Q: The target is the sulfur carrier protein ThiS from Bacillaceae, and the binder is a nanobody, numbered sequentially along its chain.

Target sequence: MKLLINGKERAVESKTLLDLMTELNVNGQLVVVELAGDIIPREQWSETELDEQKPVELVHFVGGG

Starting nanobody: EVQLLESGGGEVQPGGSLRLSCAASGFIDNYLGDSWYRQAPGKQREWVSTIFFDGGTAYAESVKGRFTISRDNAKNTLYLQMSSLRAEDTAVYYCARLYRGRDPSIRQPELVWGQGTLVTVKP

This is the structural model for those sequences.
Amino acid sequence: MKLLINGKERAVESKTLLDLMTELNVNGQLVVVELAGDIIPREQWSETELDEQKPVELVHFVGGG
Amino acid sequence: EVQLLESGGGEVQPGGSLRLSCAASGFIDNYLGDSWYRQAPGKQREWVSTIFFDGGTAYAESVKGRFTISRDNAKNTLYLQMSSLRAEDTAVYYCARLYRGRDPSIRQPELVWGQGTLVTVKP
């Protein structure tokens, strides 16, 4: 499916948010995920299905100056 | 609007412990998480630790195993338990709250900062 991720279209094979984190090689410990503006807890990622109509925003808490 | 007030700083011997507190007052929607940062004299401010809205935690490598971040949601208070303190931990420690602002056209999260509390580890 084609998803809008951080404002950019990307073709993905994943069906859930958890699968998406693996596919994108994202460290889930360092991000907050928003799905169509809704903040989704990590414990729900395995059960949260992706939808081409629902943009994904990955908010990174990156340390550093 | 939210205000953050740190406390618990002070002088300590190497190997000692301190617990920092950050009391939050006020309310914000779309809370994302809280962080501790620190700034040593002559250095850039550096990230120390984050606790996310869902309870997940992350730490800078330099503090892993020595510092523990926690939050008491009932008291709206963030904590940093510091153990095995070293001279290089001397800094002003700041808490920060990350949230999604009210303007839906702005995608970047917003930060609120405390004023800092000084931790001095004697040489």
């Amino acid at each position: 499916m084609k998803l809008l991720i951080n404002g950019k279209e990307r073709a993905v094979e994943s069906k859930t948010l958890l699968d998406l984190m693996t596919e994108l090689n994202v460290n889930g410990q360092l991000v907050v995920v928003e799905l169509a503006g809704d903040i989704i807890p990590r414990e729900q990622w395995s059960e949260t299905e992706l939808d081409e109509q629902k943009p994904v925003e990955l908010v990174h808490f990156v340390g550093g100056g | 609007e939210v205000q953050l007030l740190e406390s618990g700083g002070g002088e300590v011997q190497p190997g000692g412990s301190l617990r920092l507190s950050c009391a939050a007052s006020g309310f914000i929607d779309n809370y994302l998480g809280d962080s501790w940062y620190r700034q040593a004299p002559g250095k850039q401010r550096e990230w120390v630790s984050t606790i996310f809205f869902d309870g997940g935690t992350a730490y800078a490598e330099s503090v892993k195993g020595r510092f523990t971040i926690s939050r008491d949601n009932a008291k709206n208070t963030l904590y940093l338990q510091m153990s095995s303190l070293r001279a290089e931990d001397t800094a002003v420690y700041y808490c920060a709250r990350l949230y999604r602002g009210r303007d839906p056209s702005i995608r970047q999260p917003e930060l609120v900062w405390g004023q800092g509390t000084l931790v001095t580890v004697k040489p």

A: The structures and every effect on binding are computed from a model's assessment of the interface, not measured.

Q: What does F53M do in the nanobody's CDR2?

A: Computed binding goes down, so the starting design remains the running best. The binder's F53 rests against target residues V32, I39 and P41, a nonpolar patch. Methionine is also nonpolar, but it is flexible and may fill that space less well than a flat ring. The mutant has no reliable pose, so its contacts are unknown.

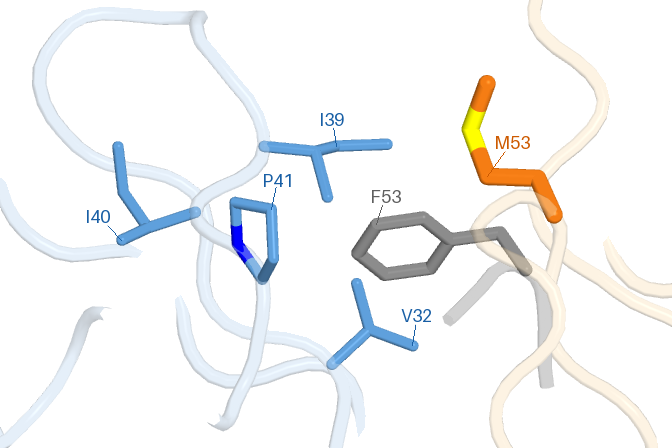
F53M beside target V32, I39 and P41, with the old side chain gray, the new one orange and target residues blue. Throughout, dashed lines are the polar contacts of just the one model drawn; the discussion ignores those that don't recur across predictions.

Q: And T50N, in the same loop?

A: Computed binding is about the same, and threonine stays. The binder's T50 lies against the ring of target F61. Asparagine is more polar and lacks threonine's methyl group, but this complex is modelled too uncertainly to show how it is accommodated.

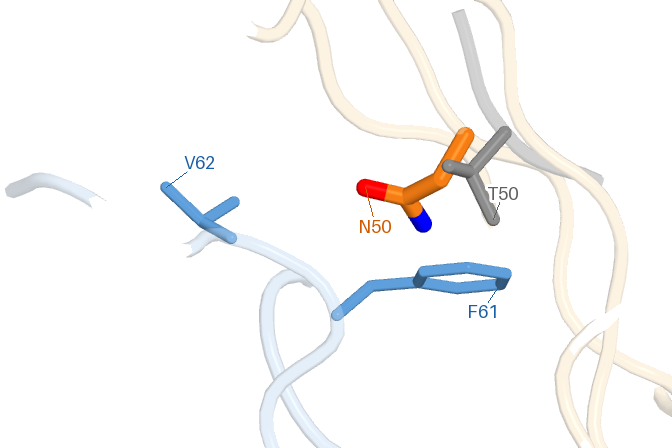
T50N with target F61 and V62.

Q: How does S35T in CDR1 fare?

A: It leaves computed binding essentially unchanged and is not kept. Serine only grazes target F61, and threonine does likewise, so the added methyl group appears to find nothing useful to touch.

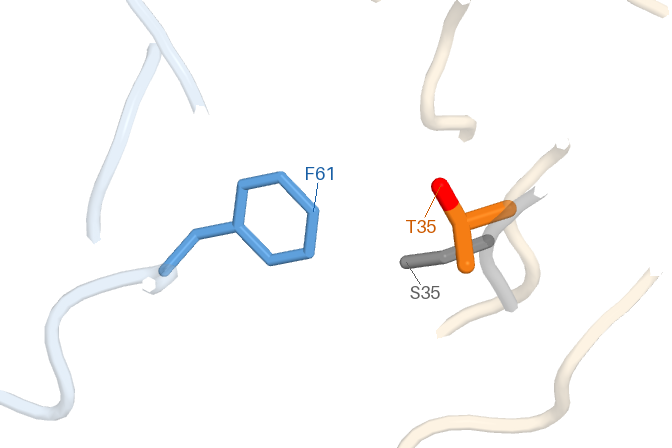
S35T next to target F61.

Q: What about pairing F53Y in CDR2 with R100N in CDR3?

A: Together they bring computed binding down, and neither is carried forward. Tyrosine adds a hydroxyl to the ring that sat on target V32, I39 and P41, while asparagine removes the charge behind R100's salt bridge to target E34. Either could be costly. With both changed at once and no dependable pose, this design cannot separate them.

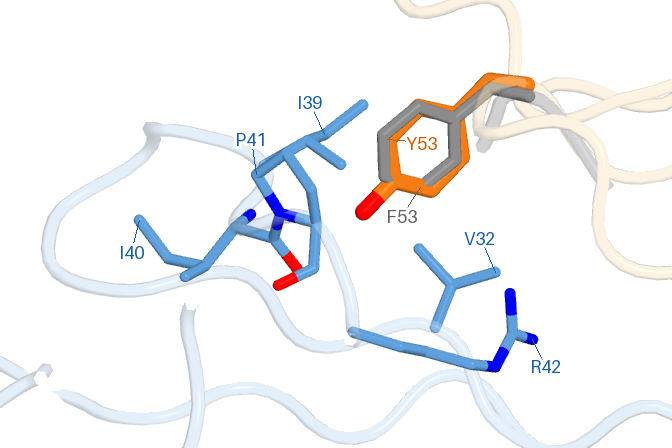
F53Y among target V32, I39, P41 and R42.

Q: Suppose L32I in CDR1 comes with F52W in CDR2?

A: Computed binding holds level, so the running best is still the start. Binder residue 32 trades contact with target I39 for V32. Tryptophan keeps phenylalanine's packing against target L30, V32, R42 and F61, and hydrogen-bonds to the backbone of Q29, where phenylalanine simply packed. CDR3 also picks up contacts with target E57, V59 and V62. Extra contacts do not necessarily mean stronger predicted binding.

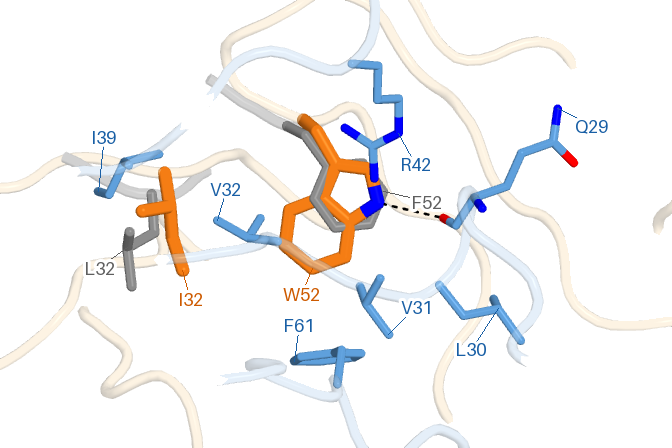
F52W and L32I with target Q29, L30, V32, I39, R42 and F61.

Q: What happens with R107H and Q108E together in CDR3?

A: Computed binding goes up, and this design becomes the running best. The binder's R107 formed a salt bridge with target E57. Histidine instead hydrogen-bonds to E57, touches target N6 and makes a backbone-to-backbone hydrogen bond with target H60. The binder's Q108 had no stable contact, whereas E108 leans on target V62.

Elsewhere, binder R100 gains packing on target E34 and a salt bridge to E57, and binder L32 moves from target I39 to V32. The loop may sit better along the target's strand, though neither mutation can be credited alone.

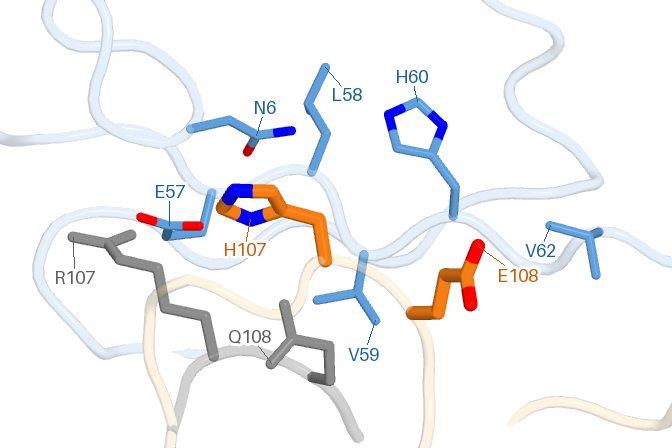
R107H and Q108E near target N6, E57, H60 and V62, with the old binder laid onto the new pose.

Q: On that background, what does Y31A in CDR1 do?

A: Down goes computed binding, so tyrosine is retained. The binder's Y31 only brushes target I39, and the alanine design cannot be placed confidently, so the contacts do not explain the loss. The ring might help support the shape of the binder's loops.

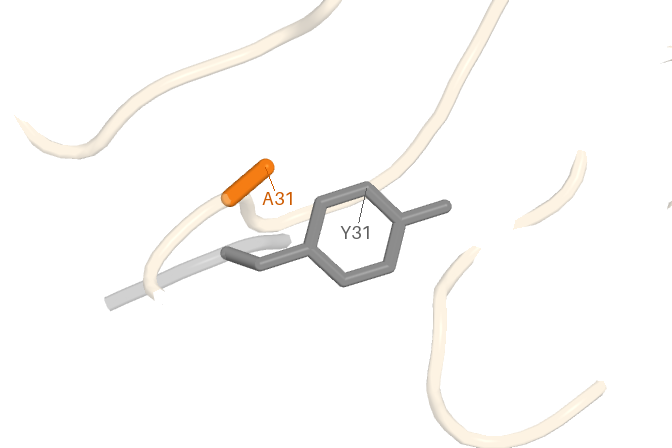
Y31A, with no target residue close enough to be drawn.

Q: And Y59F in CDR2?

A: There is no real change in computed binding, and the mutation is left behind. Neither ring makes lasting contact with the target, which fits the hydroxyl mattering little to this interface.

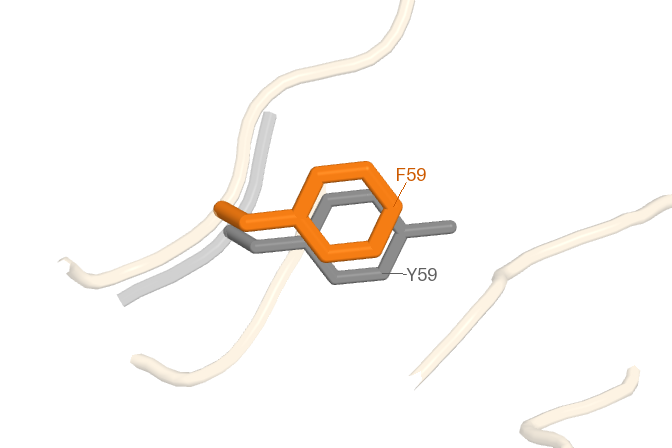
Y59F, with no target residue near enough to show.

Q: How about R100Y in CDR3?

A: This design sends computed binding down, and arginine stays. In the running best, R100 lies against target E34 and V59 and forms salt bridges with E34 and E57. Tyrosine's placement is uncertain, but it cannot supply a positive charge. Losing that charge beside an acidic patch is a likely cause, consistent with the earlier design containing R100N.

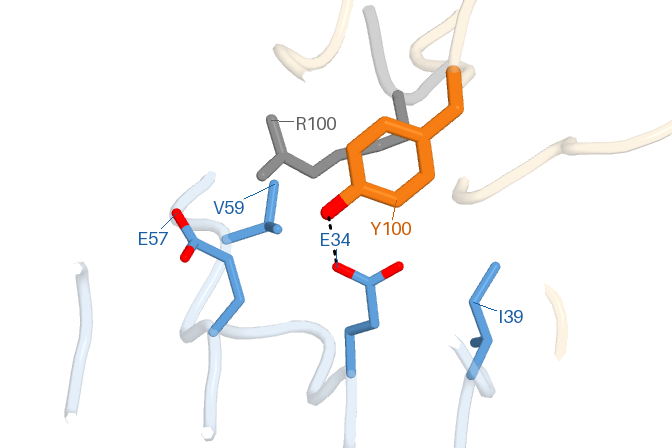
R100Y with target E34, I39, E57 and V59.

Q: What does H107L do in that loop?

A: Computed binding drops, so the running best keeps histidine. H107 touches target N6 and hydrogen-bonds to E57 and the backbone of H60. Leucine's side chain cannot form hydrogen bonds and probably suits these polar neighbours poorly, although there is no trustworthy pose to show it.

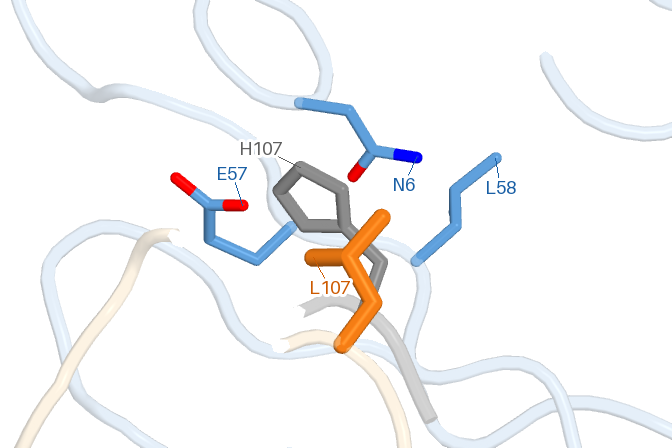
H107L beside target N6, E57 and L58.

Q: What comes of N30R in CDR1?

A: With this mutation computed binding goes up, and it joins H107 and E108 in the running best. Asparagine had no steady partner, while the longer, positively charged arginine reaches target E34 and forms a salt bridge. Binder W47 loses its packing on target F61, as does binder R100 on target E34, but the new charge pair seems to outweigh those losses.

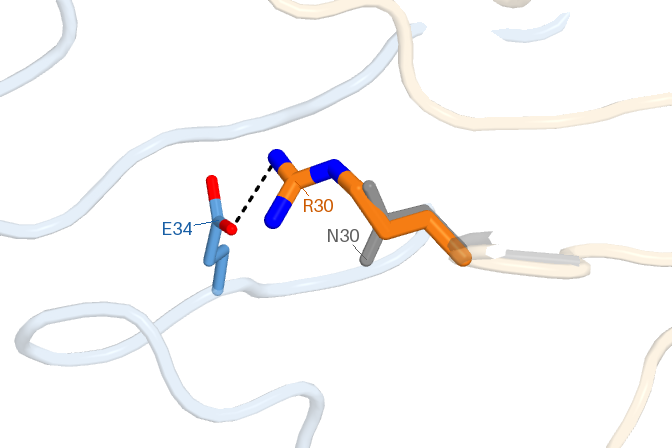
N30R with target E34.

Q: And D54E in CDR2?

A: Computed binding stays about where it was, and aspartate remains. Both acids form a salt bridge with target R42, in a helix, and both pack against it and hydrogen-bond to its backbone. Glutamate gives up the contact with target P41. The shared interactions with R42 may matter more than side-chain length.

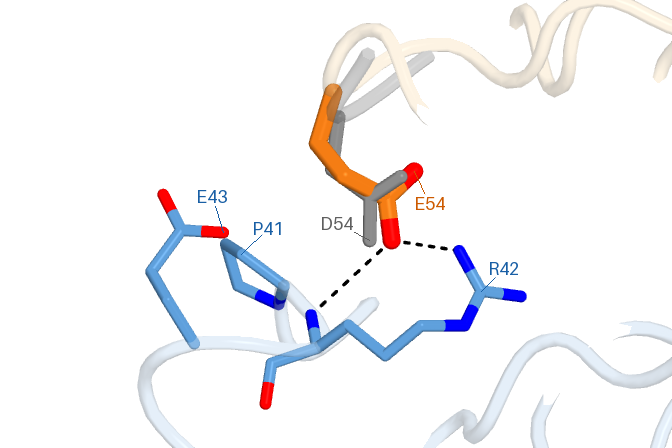
D54E near target P41, R42 and E43.

Q: What about F53W, next door?

A: Computed binding goes down sharply, and the mutation is dropped. Phenylalanine's spot against target V32, I39 and P41 may be too tight for tryptophan's larger ring system, though the mutant gives no reliable pose. Since methionine also fared worse, the patch appears to select for shape as well as nonpolar character.

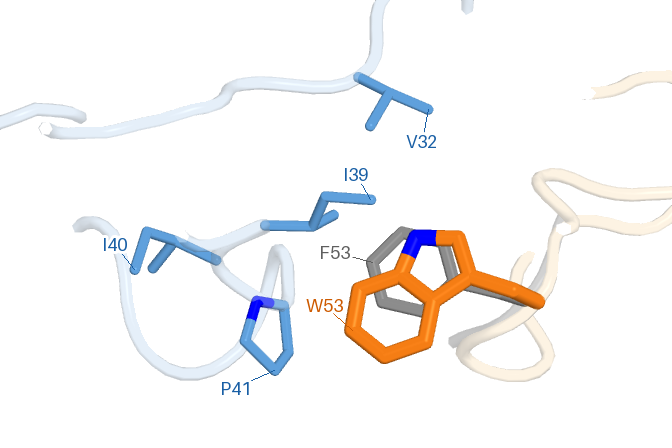
F53W beside target V32, I39, I40 and P41.

Q: How does E108H in CDR3 turn out?

A: Computed binding rises, making this the running best. Glutamate packed against target V62, whereas histidine only skims target V59 and H60, so direct contacts do not account for the gain. One possibility is that removing a negative charge helps a loop that binds near target E34 and E57.

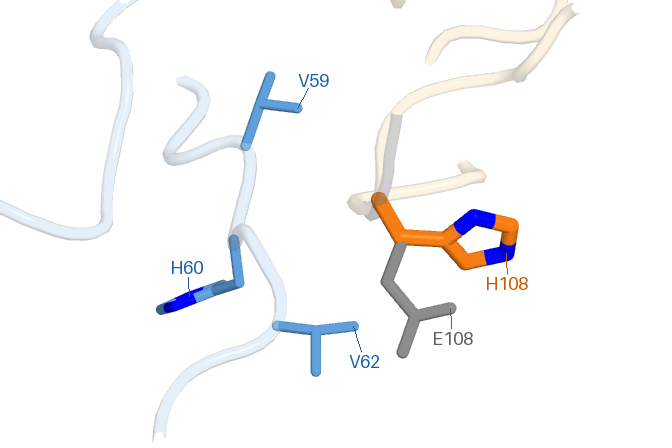
E108H with target V59, H60 and V62.

Q: And L98A, also in CDR3?

A: It takes computed binding up, so A98 is carried forward. Leucine and alanine both rest against target F61, and no new contact explains the difference. The smaller side chain may give that ring more room or let CDR3 settle more comfortably.

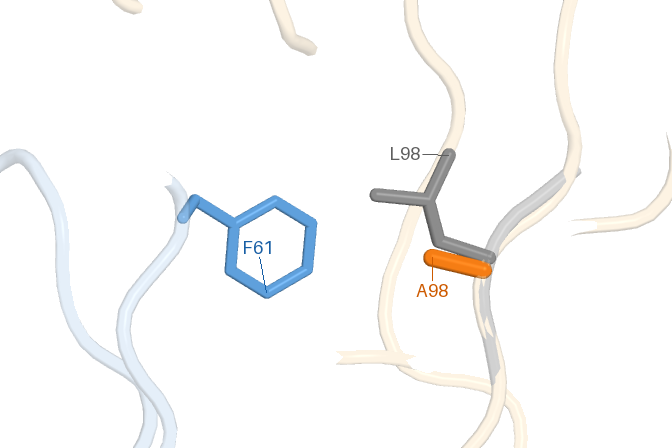
L98A next to target F61.

Q: What does F53E do in CDR2?

A: Computed binding falls a long way, and phenylalanine stays. Its packing against target V32, I39 and P41 disappears, and glutamate finds no stable contact, as might be expected of a charge facing a nonpolar patch. Binder R30 also loses its salt bridge to target E34, and binder L32 its contact with target I39. A salt bridge gained between binder R100 and target E57 evidently does not compensate.

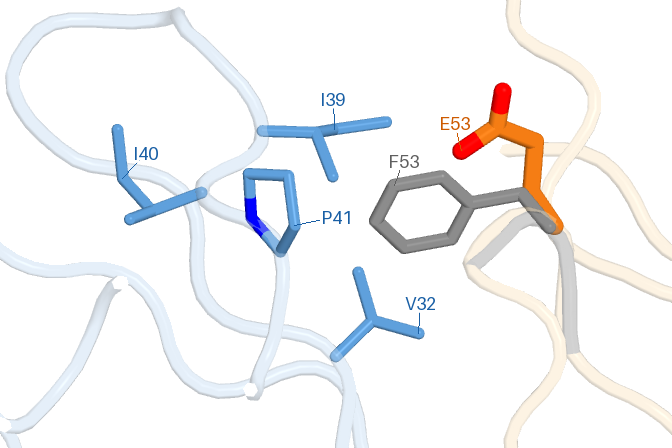
F53E with target V32, I39, I40 and P41.

Q: How about H107K in CDR3?

A: Computed binding goes down, leaving the running best as it is. Lysine forms a salt bridge with target E57, but lacks histidine's packing against N6 and E57 and its backbone hydrogen bond to target H60. Taken with the arginine and leucine designs, this suggests that histidine's fit along the strand counts for more than charge or nonpolar bulk.

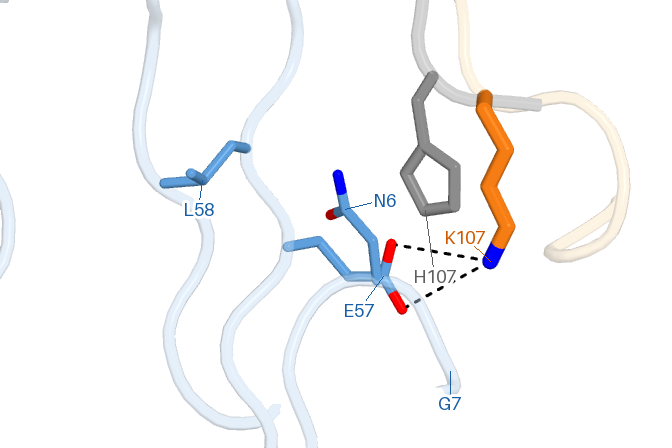
H107K near target N6, G7, E57 and L58.

Q: Which design is best overall?

A: The one carrying N30R, L98A, R107H and Q108H relative to the start. Its computed binding is far above the starting design's, and its interface is predicted with moderate confidence.

Final nanobody: EVQLLESGGGEVQPGGSLRLSCAASGFIDRYLGDSWYRQAPGKQREWVSTIFFDGGTAYAESVKGRFTISRDNAKNTLYLQMSSLRAEDTAVYYCARAYRGRDPSIHHPELVWGQGTLVTVKP

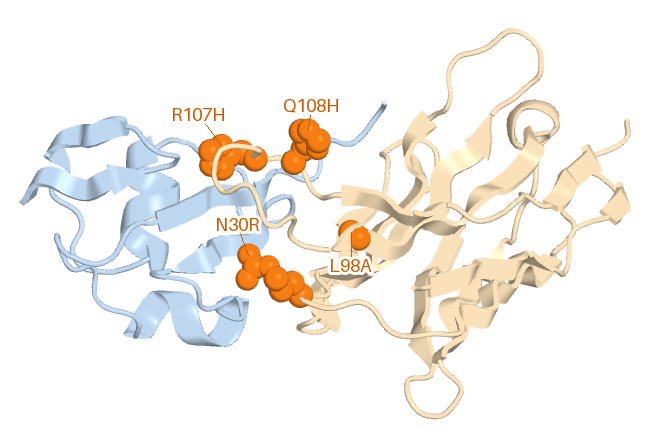
The whole final complex, with the target pale blue, the binder pale orange and side chains that differ from the start as orange spheres.

Q: So what does this target want from a binder?

A: The predictions favor a well-fitted nonpolar core. Binder position 53 prefers phenylalanine against target V32, I39 and P41. An aromatic ring at binder position 52 covers target L30, V32, R42 and F61, with tryptophan tolerated alongside L32I. Binder L32, T50, A98 and P109 also gather around target F61, and alanine is favored over leucine at 98.

Around that core, they favor matched polar partners: arginines at binder positions 30 and 100 for target E34, either acid at 54 for target R42, and histidine at 107 for target N6, E57 and the H60 backbone. Histidine is also preferred to glutamate at binder position 108, for unclear reasons.

The changes to avoid in the binder, because they lower predicted binding, are a bulkier, acidic or flexible side chain at 53, loss of the arginine at 100, leucine or lysine at 107, and trimming Y31 to alanine despite its faint contact with the target.